Mutating a minibinder against a GFA family protein

The target was a GFA family protein from Hyphomicrobiales.

Target sequence: MSAPHKVSCHCGHIQLEVTAELSEVFECNCSICSRTGFLHWYVPPEAVRLVTERRKLSTYVWRSVTGGQHFCPICGVAVIRTSTQYSPPVSVNARCIEGIDLAALTIHHFDGKNLIP

Starting binder sequence: HRLRVRRFEYPDDGIVVLEYFDPEGRPRHLEVFYRGEEWTIVAHARGRSPEEVARLAARVVREDSAIFAAMEEAR

Modelled complex:
């Protein structure tokens, strides 16, 4: 059982809460993840409470088979991804967890550049 | 610079896509209206026609809307 984690972009325009265990995250080396530093925390949709209205998010789309990367249009930070190709279908950027101690997480390295061109 | 706009309609899905282009003809962002919900989309256009980009954006918004709805229903 875990307390809700507060997640936000840098400027605070995008805010959400996640009620899920936080111990493992995935670092992908594909072309977009290597540039953004997005650190994947996969969670079920029911664990996520979107404090900010969805329409305040902007969405970057770059592949024909995956969902969108949702980012703050004010500060540019990518906070959350959604895709029917994920199981569970939501990825939260762990770097956006308020007060996060990244050294306390188990970070798995996923070779995305060879699987997701 | 003024952005150029193309309109793509997918009435069976309740989708309208407005695709905005820079002066060099590269997509800058999209507005997608899905069953009355508005999204702002930025789409990677390399190797794709404008219609292919609009179809991609429409599919992603349709799929992502279902995922976001699951978040709200769990509350």
């Amino acid at each position: 059982m875990s307390a809700p984690h507060k997640v936000s972009c840098h400027c605070g325009h995008i805010q959400l809460e996640v009620t899920a265990e936080l111990s493992e995250v995935f670092e992908c080396n594909c072309s977009i993840c290597s540039r953004t530093g997005f650190l994947h925390w996969y969670v079920p949709p029911e664990a996520v409470r979107l404090v900010t209205e969805r329409r305040k998010l902007s969405t970057y789309v770059w592949r024909s088979v995956t969902g969108g990367q949702h980012f703050c249009p004010i500060c540019g930070v990518a906070v959350i991804r959604t895709s029917t190709q994920y199981s569970p279908p939501v990825s939260v950027n762990a770097r956006c967890i308020e007060g996060i101690d990244l050294a306390a997480l188990t970070i798995h390295h996923f070779d995305g550049k060879n699987l997701i061109p | 610079h003024r952005l150029r706009v193309r309109r793509f309609e997918y009435p069976d899905d309740g989708i309208v896509v407005l695709e905005y282009f820079d002066p060099e003809g590269r997509p800058r962002h999209l507005e997608v209206f899905y069953r009355g919900e508005e999204w702002t989309i930025v789409a990677h256009a390399r190797g794709r026609s404008p219609e292919e980009v609009a179809r991609l954006a429409a599919r992603v918004v349709r799929e992502d809307s279902a995922i976001f709805a699951a978040m709200e229903e769990a509350r």

All structures and outcomes here were computed, not measured, and real binding may differ.

The first trial changed the binder from A to E at position 43, R to I at position 59 and A to V at position 70. The model suggested much lower affinity than before. A43, on the binder's fourth strand, had grazed target V61. On the binder's helix, R59 had hydrogen-bonded to the backbone of target S64, and A70 had rested against target P45. The variant could not be placed reliably, so no single mutation could be blamed. The starting design remained the running best.

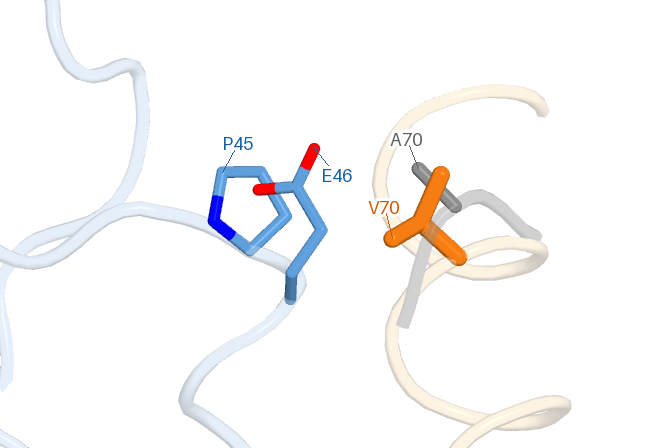
A to V at position 70 near target P45 and E46, with the old side chain gray, the new one orange and target residues blue. These views use one predicted model apiece and draw its polar contacts as dashes; the discussion ignores those that don't recur across predictions.

The second trial, D to L at position 64 in the helix, seemed to help predicted binding greatly. D64 had hydrogen-bonded to target H70, T82 and the backbone of G68, whereas leucine lay against target G67 and T82. Binder M71 also reached target L50, and binder E72 formed a backbone hydrogen bond with target V48. Burying a charge costs water contacts, so a nonpolar side chain may have sat more easily here in this version of the binder. The mutation was carried forward.

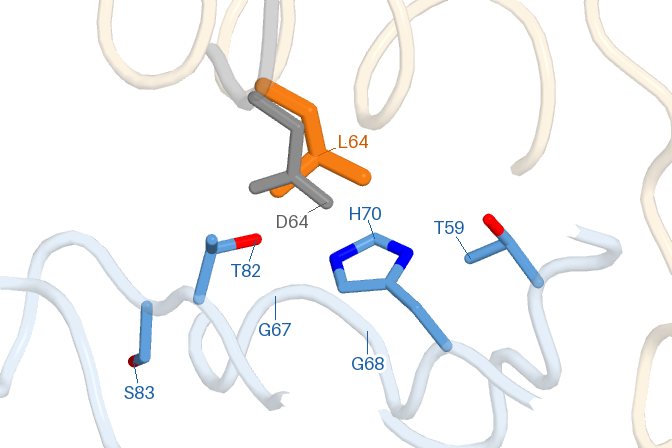
D to L at position 64, with target G67, G68, H70 and T82.

The third trial combined I to M at position 41, R to I at position 59 and A to M at position 74. Predicted affinity worsened sharply. Binder I41 had lain against target T59 and V61, while binder R59 only brushed the target. Binder A74 had touched target V51 and made a backbone hydrogen bond with L50. With no trustworthy placement for the variant, the cause stayed unresolved, and the mutations were dropped.

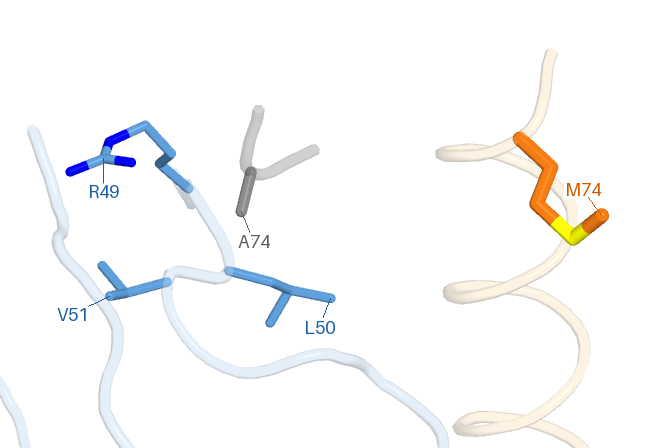
A to M at position 74, with the variant laid onto the earlier design's pose beside target R49, L50 and V51.

In the fourth trial, L to I at position 64 was expected to make binding stronger. Isoleucine kept the contact with target T82 but gave up G67, and binder I67 regained a contact with target P45 that it had made in the starting design. Isoleucine branches closer to the backbone than leucine, which may have let the helix settle differently. This variant became the running best.

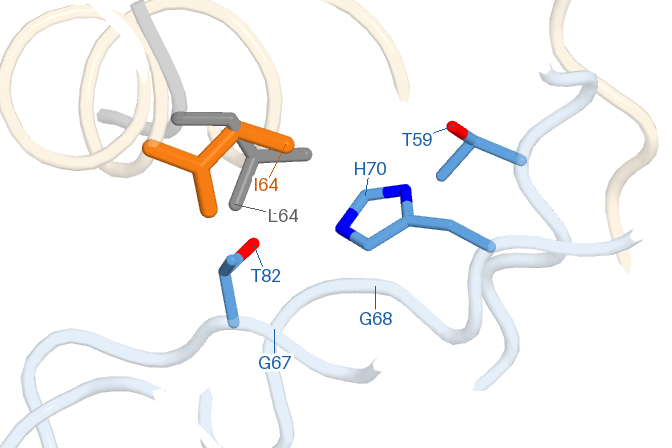
L to I at position 64, with target G67, H70 and T82.

The fifth trial, I to T at position 67 in the helix, left modelled affinity lower than before. Isoleucine had spanned target P45, T82, S83, T84 and P89, but threonine reached only P45 and T82. The smaller, more polar side chain probably covered too little of this patch, and I67 was kept.

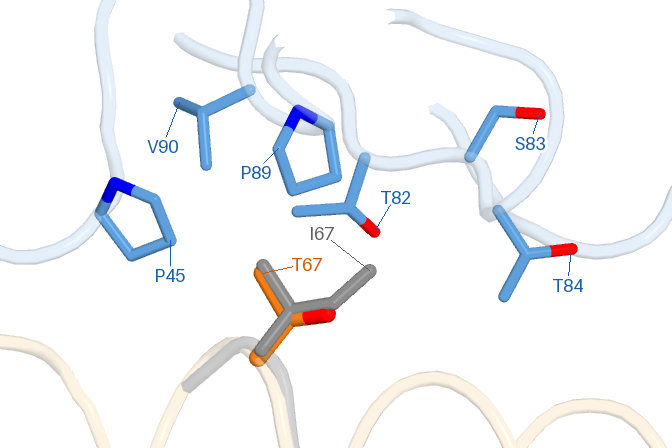
I to T at position 67, with target P45, T82, S83, T84 and P89.

The sixth trial, E to L at position 37 on the fourth strand, appeared to hurt predicted binding badly. Glutamate had formed a salt bridge with target R54, while uncharged leucine merely grazed target R55. Binder E38 also lost its backbone hydrogen bond to target R54, and binder I41 left target T59. The charge pair had probably helped hold this end of the strand in place. E37 was retained.

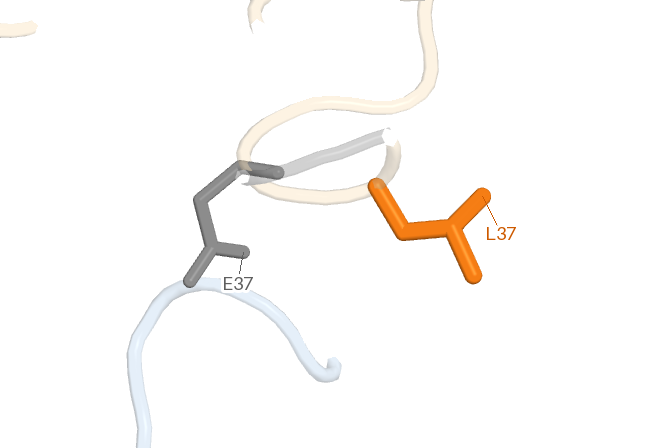
E to L at position 37, with the old binder laid onto the new pose and no target residue close enough to be drawn.

With the seventh trial, A to Y at position 70, computed affinity fell steeply. Tyrosine touched target P45, as alanine had, and found no new partner. Elsewhere, binder R48, R59 and V60 lost contacts with target W62, S64 and G67, respectively. The large ring may have shifted the binder away from this target loop. The running best was unchanged.

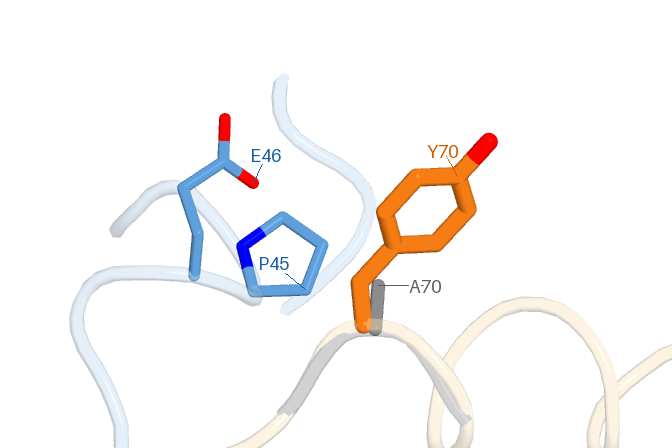
A to Y at position 70, with target P45 and E46.

In the eighth trial, I to V at position 64 would, on this prediction, weaken binding. Both side chains touched target T82, but with valine, binder I67 no longer reached target T84. Valine is shorter by one carbon and perhaps filled the space less well. Isoleucine stayed.

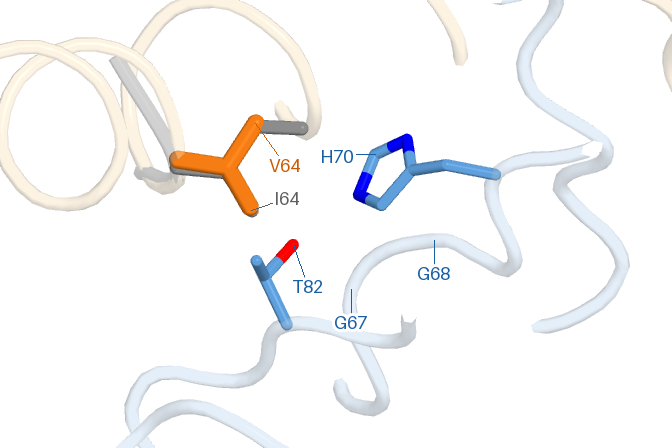
I to V at position 64, with target G67, G68, H70 and T82.

The ninth trial brought together E to R at position 31, V to F at position 42 and I to D at position 64. The model indicated higher affinity than before. Position 31, on the binder's third strand, had no lasting target contact with either residue. On the fourth strand, position 42 kept its backbone hydrogen bonds to target T59 and V61, while its side chain exchanged target Y60 for S58 and F71.

The restored D64 hydrogen-bonded to target T82 and the backbone of G68, and binder R59 bonded to the backbone of target R63, S64 and T66. Contact between aromatic rings and renewed polar bonding were both plausible contributors, but the trial did not separate the mutations. All three entered the running best.

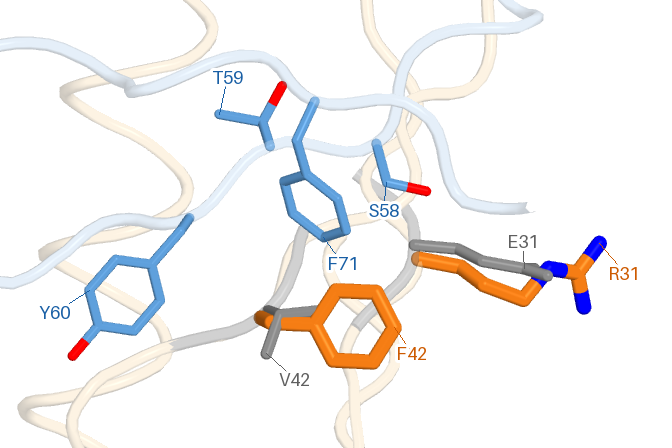
V to F at position 42 and E to R at position 31, with target S58, T59, Y60 and F71.

The tenth trial made the mutations A to I at position 43, F to W at position 68 and A to I at position 70. Together they seemed to do great harm to predicted binding. Binder I43 pressed against target V61, and binder I70 added target E46 to P45. In the helix, W68 touched the same target residues as F68 had: L50, R54, L57, H70 and T82. However, binder I41 lost target T59 and V61, and binder R48 lost its bond to the backbone of target W62. The combined bulk may have pried the strand away, and the variant was set aside.

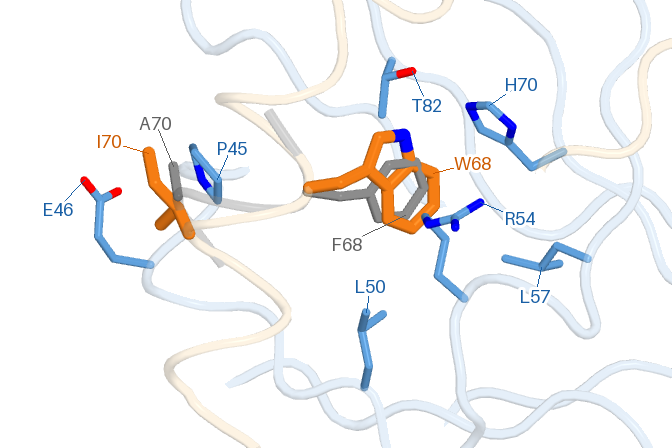
F to W at position 68 and A to I at position 70, with target P45, E46, L50, R54, L57, H70 and T82.

The eleventh trial introduced W to E at position 39, I to M at position 67 and M to L at position 71. Expected affinity worsened greatly. Binder W39 had lain against target R54, binder I67 against target T82, S83 and P89, and binder M71 against target P45, V48 and V90. Packing on both strand and helix was therefore altered at once, and the model found no dependable arrangement that could show which change mattered. None was kept.

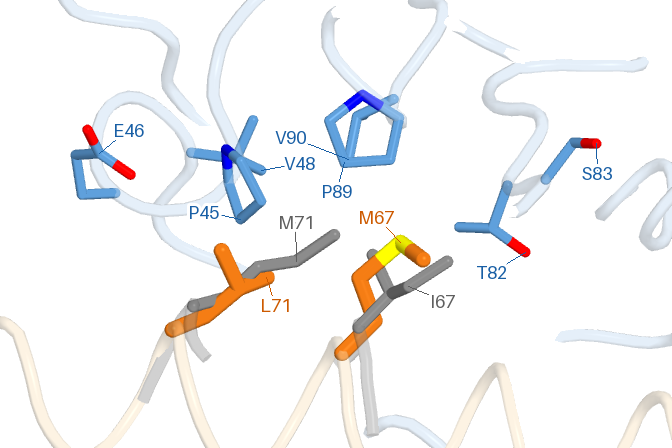
I to M at position 67 and M to L at position 71, with target P45, V48, T82, S83, P89 and V90.

In the twelfth trial, R to A at position 59, V to A at position 60 and F to Y at position 68 were predicted to make binding weaker. Binder A59 could not form arginine's hydrogen bonds, and binder A60 kept target V61 but lost G67. Binder Y68 gained a hydrogen bond to target H70 while losing L57 and T82. Poorer packing may have outweighed that new bond, although no mutation was isolated. The running best stood.

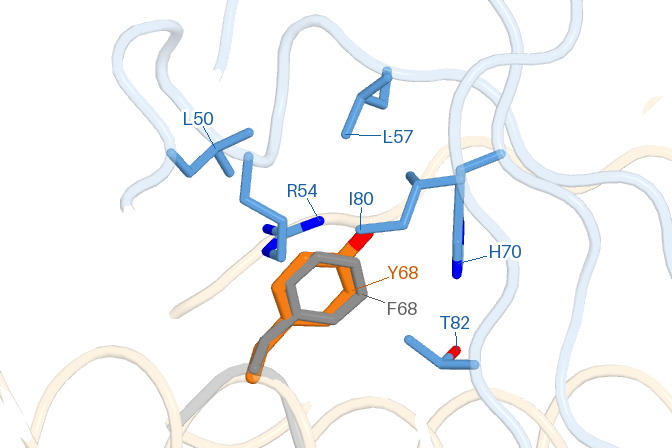
F to Y at position 68, with target L50, R54, L57, H70 and T82.

For the thirteenth trial, F to Y at position 42, the model left affinity about where it was. Tyrosine preserved the contacts with target S58 and F71 and the backbone bonds to T59 and V61. Its hydroxyl was apparently tolerated but added nothing, and F42 remained.

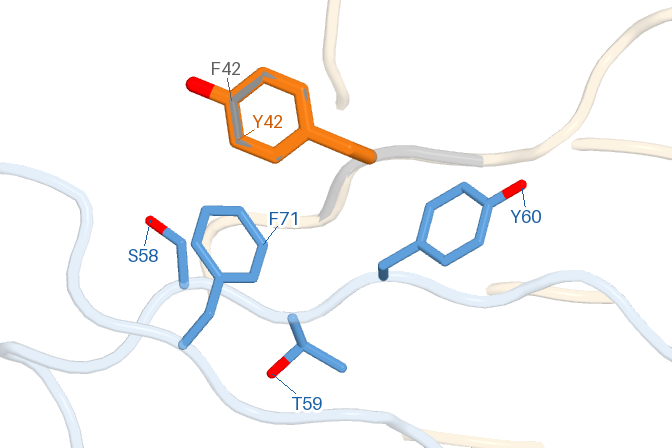
F to Y at position 42, with target S58, T59, Y60 and F71.

The fourteenth trial, A to I at position 70, seemed to matter little for predicted binding. Isoleucine touched target E46 as well as P45, and binder L56 gained target R63 and S64, while binder R59 lost its hydrogen bonds to the target backbone. This tolerance suggested that the loss in the tenth trial depended on the mutations at position 43 or 68. A70 was kept.

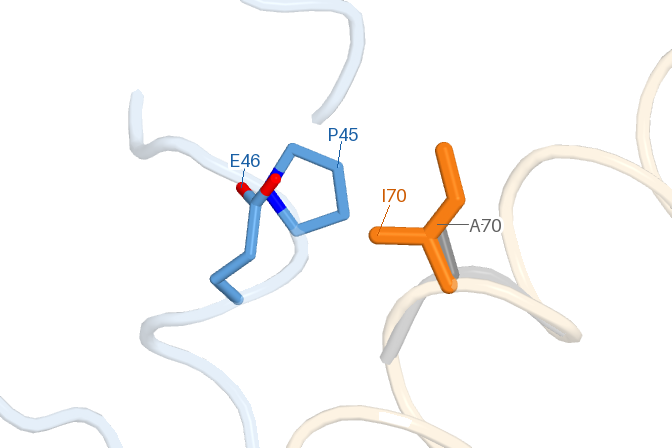
A to I at position 70, with target P45 and E46.

In the fifteenth trial, R to Q at position 75, the binder's last residue, roughly maintained computed affinity. Glutamine stayed against target R49 and added a hydrogen bond to the backbone of target V48. Removing a positive charge beside an arginine might have helped, but chain ends are often mobile and exposed to water, which could have muted both effects. The mutation was not adopted.

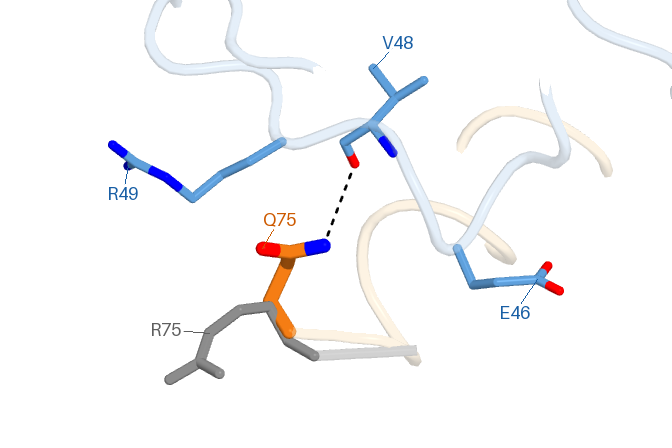
R to Q at position 75, with target E46, V48 and R49.

The sixteenth trial returned to D to L at position 64, which on this prediction would make binding weaker. Leucine touched target T82 but could not hydrogen-bond to it or to G68. Binder R48 and R59 also lost bonds to the backbone of target W62 and R63, respectively. The same mutation had been strongly favored in the second trial, before R31 and F42 were present, so the preference here apparently depended on the rest of the binder. D64 stayed.

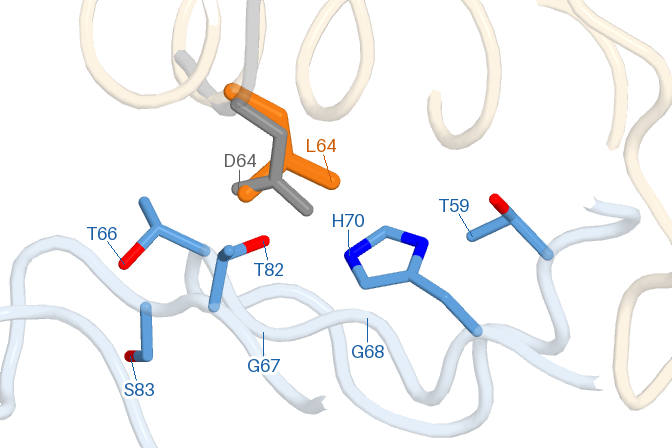
D to L at position 64, with target G67, G68, H70 and T82.

In the seventeenth trial, R to E at position 59 left modelled affinity essentially unchanged. Glutamate only skimmed target S64, giving up arginine's bonds to the backbone of R63, S64 and T66, while binder L56 moved against target R63 and S64. Those bonds were apparently dispensable, or the new packing made up for them. R59 was retained.

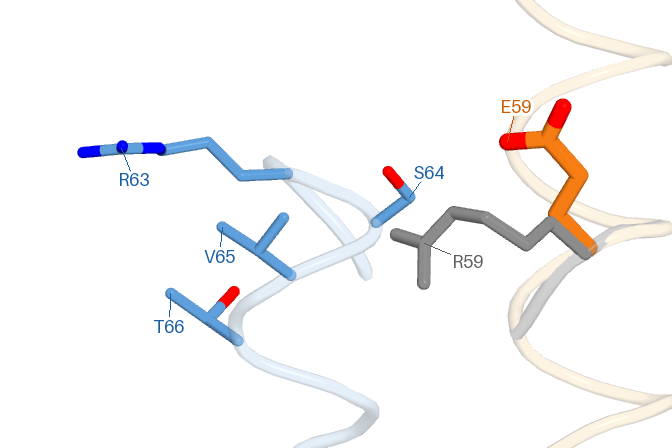
R to E at position 59, with target R63, S64, V65 and T66.

The best design overall came from the ninth trial. It had a confidently modelled interface and was predicted to bind far better than the starting design, from which it differed only by E to R at position 31 and V to F at position 42.

Final binder sequence: HRLRVRRFEYPDDGIVVLEYFDPEGRPRHLRVFYRGEEWTIFAHARGRSPEEVARLAARVVREDSAIFAAMEEAR

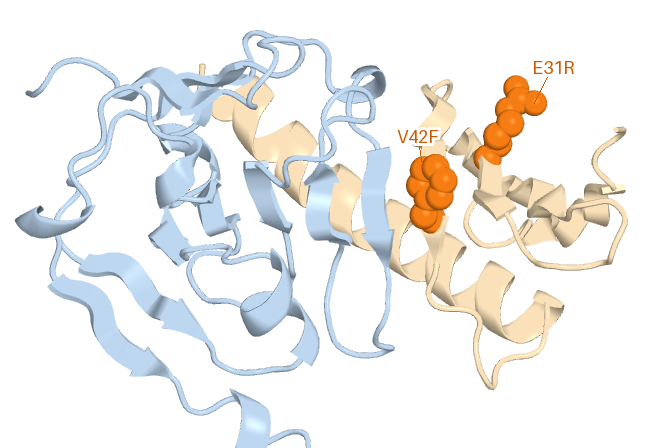
The final complex, with the target pale blue, the binder pale orange and the side chains that differ from the start as orange spheres.

The predictions favored a binder that paired a strand with target T59 and V61 and laid a helix alongside. On the strand, they favored glutamate at position 37 to meet target R54, and accepted either phenylalanine or tyrosine at position 42 against target S58 and F71. On the helix, they preferred isoleucine to threonine at position 67, over target T82, S83 and P89. Position 64 favored aspartate over leucine when R31 and F42 were present, but isoleucine did best without them. Binder W39, I41, V60, F68 and M71 supplied further hydrophobic packing, although their replacements were tested only in combinations.

Positions 59 and 75 were more forgiving, and position 70 accepted alanine or isoleucine. The predictions argued against losing the charge at position 37, shrinking the hydrophobic side chains at positions 64 and 67, placing tyrosine at position 70, or enlarging positions 43, 68 and 70 together.